The target is non-structural maintenance of chromosomes element 1 (Nse1) from Schizosaccharomyces pombe.

Target sequence: MEKERQDGLSDKHKFILQYIMCRTAGVDNEQVRELVQEQYGETATVEDVINELNNSLHNFDFKIKRVQDQLDGRLTLHFQNLSGDPVSQMATPYPPVQIELMRKIIEWIMKCDDYQYSLTTLQIQKLSRKEMGLAPSVIESHLHTFERDGWLRQREGIWTFTNHALAELDAYLHNEYESNLYECNACREIVIAGYVCDCGYCLHVYCCKHLAHVNCINCNTPWANATVIGRW

Starting antibody Fv, numbered sequentially along each chain: VH: QVQLQQSGPRLVRPSQTLSLTCAISGDSVSSNTAAWSWIRQSPSRGLEWLGRTYYRSKWYNDYAVSVKSRITVNPDTSRNQFTLQLNSVTPEDTALYYCARDQEYSYGLNYFDYWGQGTLVTVSS VL: QSALTQPASVSGSPGQSITISCTGTSSDVGSYNLVSWYQQHPDKAPKVLLYEVSKRPSGVSSRFSGSKSGNTASLTISGLQAEDQADYHCSSYAGSSTYVFGGGTKLTVL

Every structure and every effect on binding described here is a computed prediction, not a measurement.

The first candidate combines heavy-chain Tyr107Ser with light-chain Ser97Tyr, and its predicted binding is as poor as that of the starting design, our baseline. Neither antibody can be placed reliably on the target, so there are no contacts to interpret for these CDR-H3 and CDR-L3 mutations.

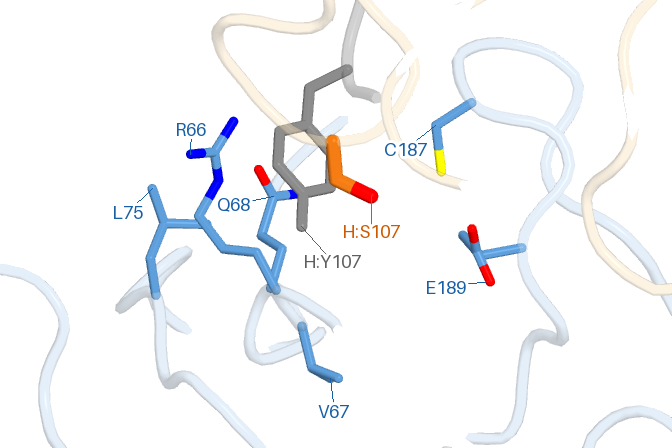
Heavy-chain Tyr107Ser, with the old side chain in gray, the new one in orange, and target residues including Gln68, Cys187 and Glu189 in blue. Here and below, any dashes link polar atoms that lie close in one sampled model; the text goes by what most predictions agree on, which may be fewer bonds.

The model suggests that heavy-chain Asn32Trp with light-chain Glu52Leu leaves affinity where it was. Making CDR-H1 and CDR-L2 more hydrophobic in this way yields no credible binding mode, and both mutations are dropped.

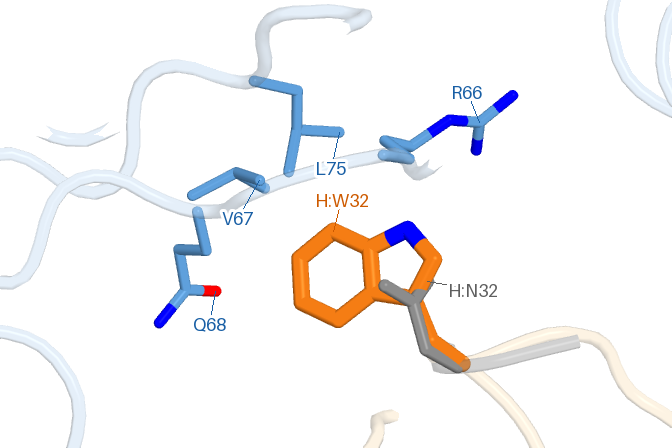
Heavy-chain Asn32Trp near target Arg66, Val67 and Gln68, with the old binder laid onto the new pose.

With light-chain Ser31Ala and Tyr32Trp, affinity will probably stay put. CDR-L1 loses hydroxyls and gains a larger aromatic ring, but the antibody's placement remains uncertain and the baseline stands.

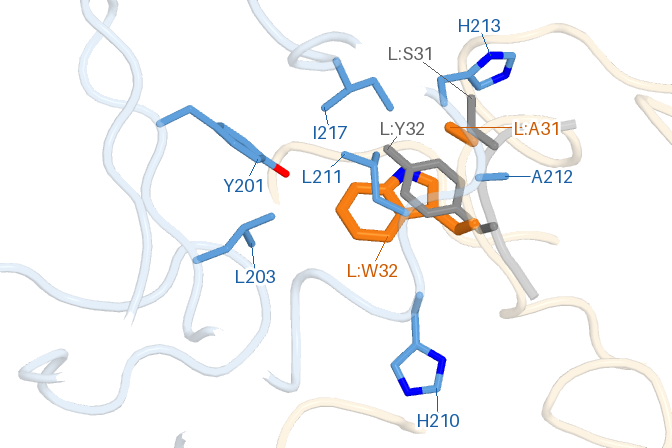
Light-chain Ser31Ala and Tyr32Trp with target Tyr201, Leu203, His210 and Ala212.

Heavy-chain Asn32Asp with light-chain Ser31Ala and Leu34Tyr comes out level with the baseline in predicted binding. These CDR-H1 and CDR-L1 mutations also leave the complex unresolved, and none is kept.

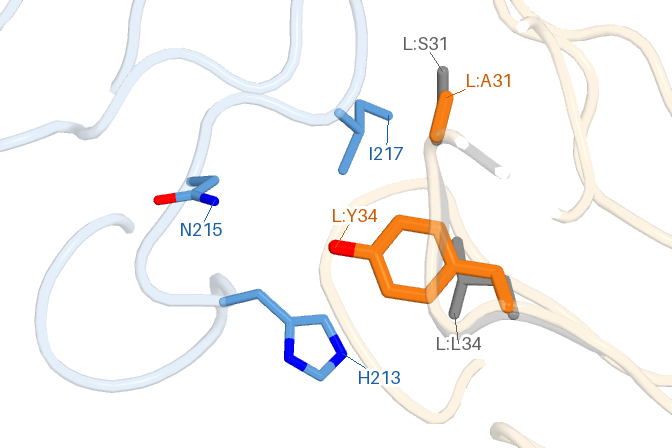
Light-chain Ser31Ala and Leu34Tyr near target His213, Asn215 and Ile217, with the old binder superimposed on the new pose.

The next candidate pairs light-chain Tyr32Trp with light-chain Ser97Tyr, and its predicted binding is far stronger than the baseline's. A defined interface now appears. Light-chain Trp32 lies against target Tyr201, Leu203, His210, Leu211 and Ile217, a largely hydrophobic patch suited to a broad indole ring. Light-chain Tyr97 hydrogen-bonds to the backbone of target Cys184 and rests against target Asn185 and Arg188.

Each mutation has appeared with another partner without helping, which suggests that the two anchors work together, although neither has been added to the starting design alone. Both enter the new baseline.

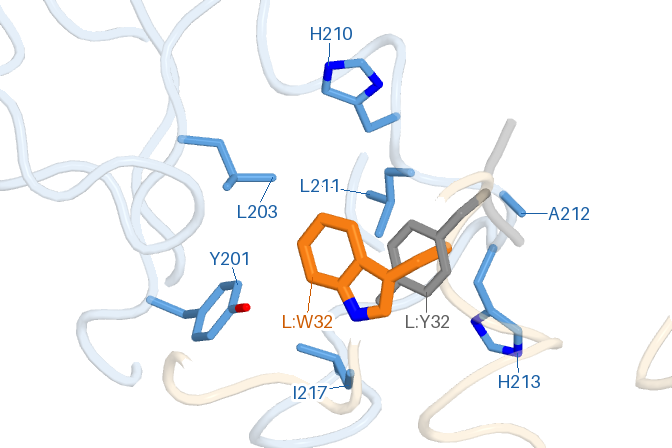
Light-chain Tyr32Trp among target Tyr201, Leu203, His210, Leu211 and Ile217.

According to the model, light-chain Tyr97Thr leaves affinity lower than before. The antibody again lacks a dependable position on the target. Threonine keeps a hydroxyl but, like the original serine, is probably too short to reach the backbone of target Cys184 while covering Asn185 and Arg188. Tyrosine stays.

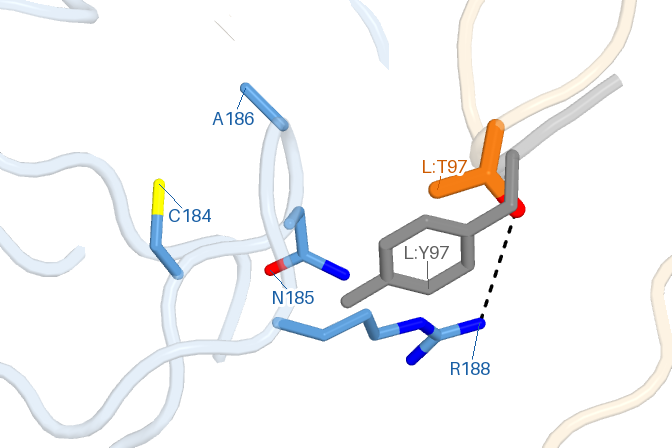
Light-chain Tyr97Thr beside target Cys184, Asn185, Ala186 and Arg188.

With heavy-chain Tyr107Ser alone, affinity will probably increase slightly. The tyrosine in CDR-H3 leans on target Gln68, Cys187 and Glu189. Serine instead touches target Cys207 and hydrogen-bonds to target His210 and, through its own backbone, to target Gln68. These polar contacts may just outweigh the loss of the ring and of packing between light-chain Asn33 and target Ala212. The mutation is carried forward.

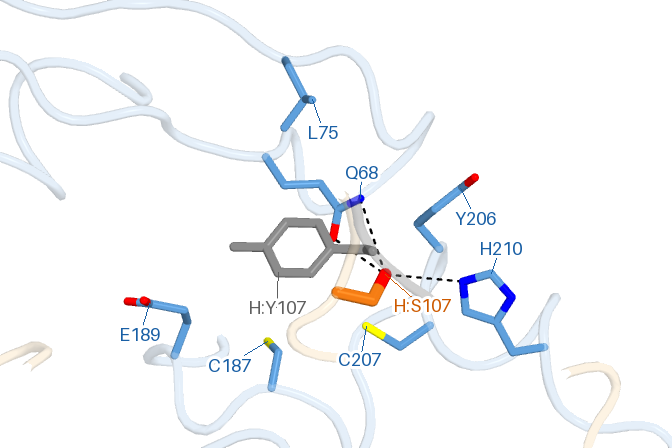
Heavy-chain Tyr107Ser with target Gln68, Cys187, Glu189, Cys207 and His210.

The prediction for heavy-chain Asn32Asp places it about level with the baseline. Asparagine sits against target Lys65, whereas aspartate meets target Lys63 in a salt bridge. Elsewhere, heavy-chain Gln1 gains contact with target Glu52, and heavy-chain Ser57 with target Ala171. The additions bring no clear benefit, perhaps because pairing charges also means stripping water from them. Asparagine is retained.

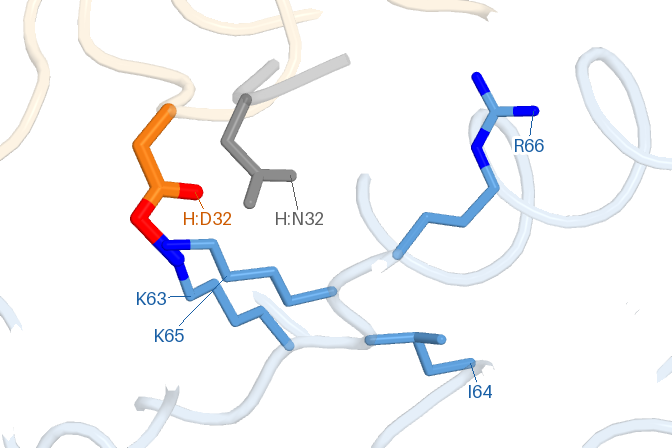
Heavy-chain Asn32Asp alongside target Lys63, Lys65 and Arg66.

For the candidate carrying heavy-chain Asn32Glu and Ser57His with light-chain Leu34Tyr, computed binding is weaker than the baseline's. The glutamate forms salt bridges with target Lys63 and Lys65. The histidine, in CDR-H2, touches and hydrogen-bonds to target His174 as serine does, and the tyrosine meets target His210 as leucine does.

Other polar contacts form, but heavy-chain Tyr60 loses its hydrogen bond to target Glu183, and light-chain Trp32 loses contact with target His210. Those losses may matter more than the gains, though no single mutation can be blamed. All three are discarded.

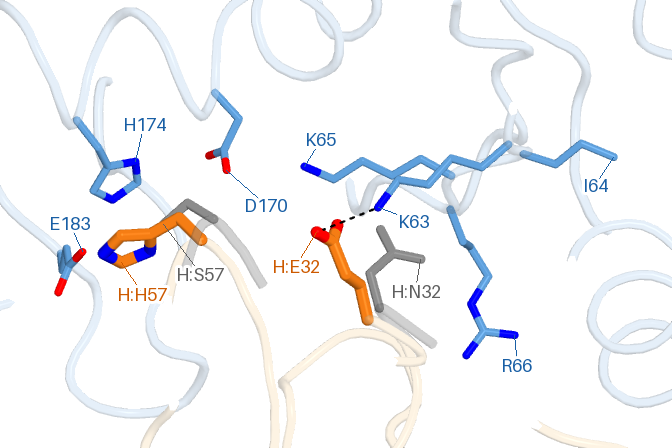
Heavy-chain Asn32Glu and Ser57His with target Lys63, Lys65, His174 and Glu183.

The model suggests that heavy-chain Ser57Tyr raises affinity. Serine's hydrogen bond to target His174 disappears, while the tyrosine lies against both Ala171 and His174 on a target helix. Covering this surface with a ring appears to be worth more than that bond. Tyrosine joins the baseline.

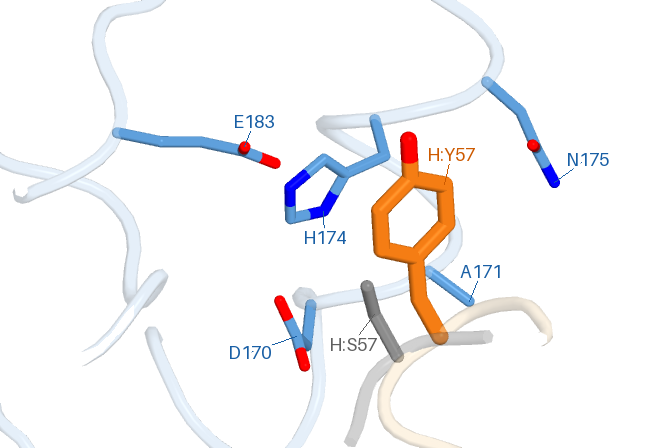
Heavy-chain Ser57Tyr near target Asp170, Ala171 and His174.

With heavy-chain Thr33Ser plus light-chain Ser58Glu and Ala94Thr, affinity is expected to increase. The mutated residues' own contacts explain little. Heavy-chain residue 33 goes from grazing target Asn51 and Arg66 to grazing only Arg66. Light-chain residue 58 has no persistent contact in either form, and light-chain Thr94 gains only a faint one with target Ile217.

The benefit may be indirect: heavy-chain Arg101 gains a salt bridge to target Glu47, and the backbone of heavy-chain Gly26 hydrogen-bonds to target Asn51. Against that, heavy-chain Asp27 approaches the similarly charged target Glu47, and heavy-chain Asn32 loses a contact with target Lys63. The three mutations are carried forward, their separate contributions unknown.

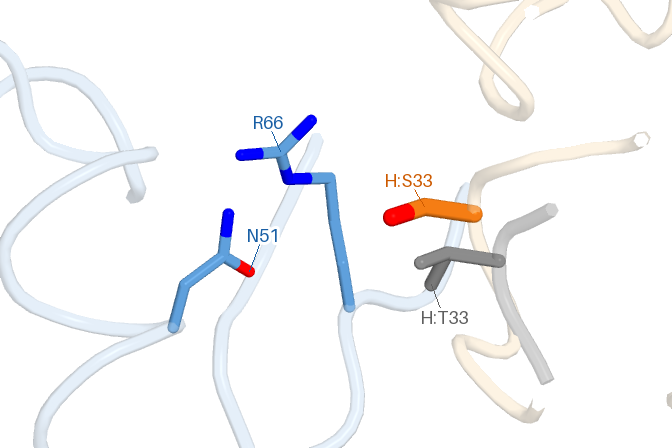
Heavy-chain Thr33Ser with target Asn51 and Arg66.

Modelling heavy-chain Tyr57His and Gln103Tyr with light-chain Gly95Thr places this candidate below the baseline. Histidine restores a hydrogen bond to target His174 but gives up Ala171. In CDR-H3, tyrosine trades glutamine's hydrogen bond to target Glu47 for packing. In CDR-L3, threonine touches target Ile217, but glycine's backbone hydrogen bond to target Tyr201 is gone.

Hydrogen bonds also shift elsewhere, with some gained and those from heavy-chain Tyr60 and light-chain Tyr93 to the target lost. Any of these changes could contribute, and the baseline is kept.

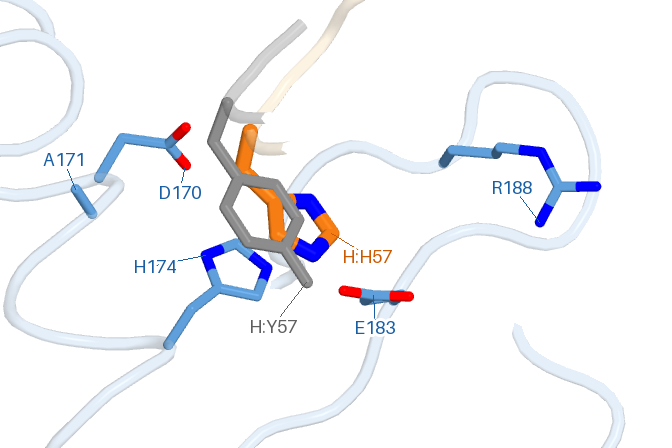
Heavy-chain Tyr57His near target Ala171, His174 and Glu183.

Heavy-chain Asn32Asp is now assessed in the updated background, and its predicted binding is about on par with the baseline's. Aspartate stays against target Lys65 and forms salt bridges with it and Lys63, but loses asparagine's hydrogen bond to the backbone of target Arg66. The exchange seems roughly even, despite added contacts from heavy-chain Gln1 and Tyr105, and asparagine stays.

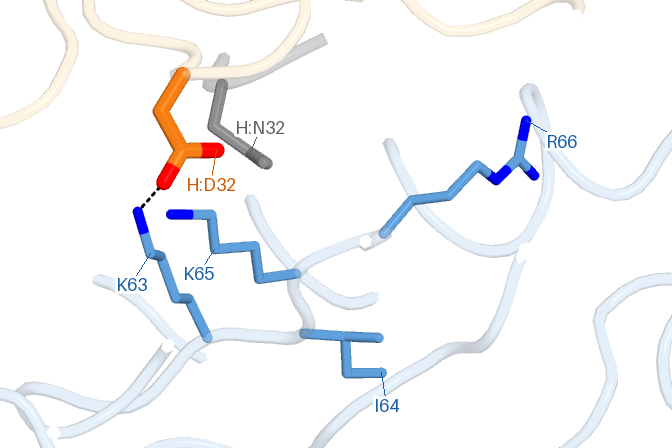
Heavy-chain Asn32Asp beside target Lys63, Ile64, Lys65 and Arg66.

The model indicates that heavy-chain Gln103Tyr with light-chain Leu34Tyr lowers affinity. Heavy-chain Tyr103 lies against target Glu47 and Arg66, hydrogen-bonding to Arg66 where glutamine bonds to Glu47. Light-chain residue 34 keeps its contact with target His210.

Heavy-chain Gln1 and Asp27 gain hydrogen bonds, and Asp27 no longer crowds target Glu47. However, heavy-chain Arg101 loses its salt bridge to that glutamate, and heavy-chain Gly26 its bond to target Asn51. Disruption of this polar network is a plausible cause, but neither tyrosine is tested alone. Both are dropped.

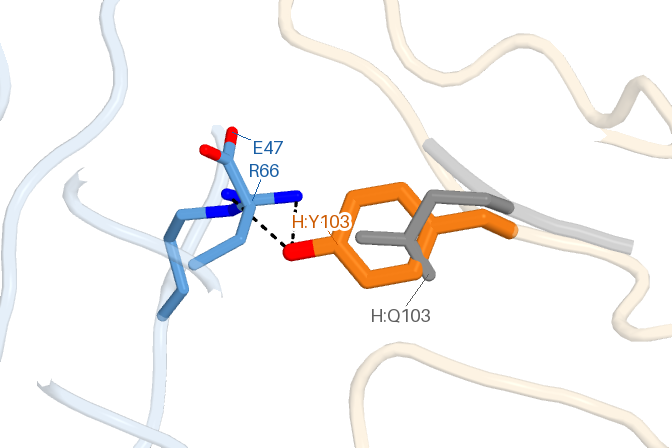
Heavy-chain Gln103Tyr with target Glu47 and Arg66.

The best design overall carries heavy-chain Thr33Ser, Ser57Tyr and Tyr107Ser, with light-chain Tyr32Trp, Ser58Glu, Ala94Thr and Ser97Tyr. Its interface is confidently modelled, and its predicted binding is far stronger than the starting design's.

Its sequence: VH: QVQLQQSGPRLVRPSQTLSLTCAISGDSVSSNSAAWSWIRQSPSRGLEWLGRTYYRYKWYNDYAVSVKSRITVNPDTSRNQFTLQLNSVTPEDTALYYCARDQEYSSGLNYFDYWGQGTLVTVSS VL: QSALTQPASVSGSPGQSITISCTGTSSDVGSWNLVSWYQQHPDKAPKVLLYEVSKRPEGVSSRFSGSKSGNTASLTISGLQAEDQADYHCSSYTGSYTYVFGGGTKLTVL

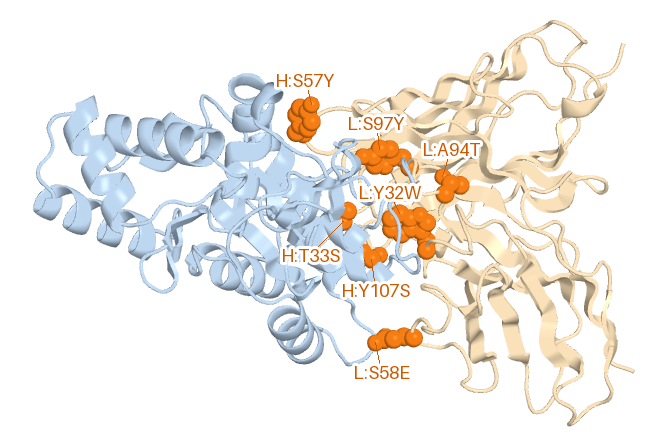
The whole final complex, with the target in pale blue, the binder in pale orange, and side chains that differ from the start as orange spheres.

Against this target, the predictions chiefly favor two light-chain aromatics together: tryptophan at 32 for the hydrophobic patch around target Leu203 and Leu211, and tyrosine at 97 for the target loop from Cys184 to Arg188. On the heavy chain, they favor tyrosine at 57 against target Ala171 and His174 and, slightly, a small polar serine at 107.

Polar contacts surround these anchors in the model. Heavy-chain Tyr54, Tyr60 and Asp62 gather around target Arg188, with Tyr60 also bonding to target Glu183. Heavy-chain Arg56 pairs with target Glu189, heavy-chain Glu104 with target Arg66, and heavy-chain Arg101 and Gln103 with target Glu47.

The predictions give no clear reward for extra salt bridges at heavy-chain 32, and they disfavor shrinking light-chain Tyr97 to threonine. More tentatively, since these appear only in combinations, they argue against heavy-chain Glu32, His57 and Tyr103 and light-chain Tyr34 and Thr95. Overall, they favor well-placed aromatic rings that leave the surrounding polar contacts intact.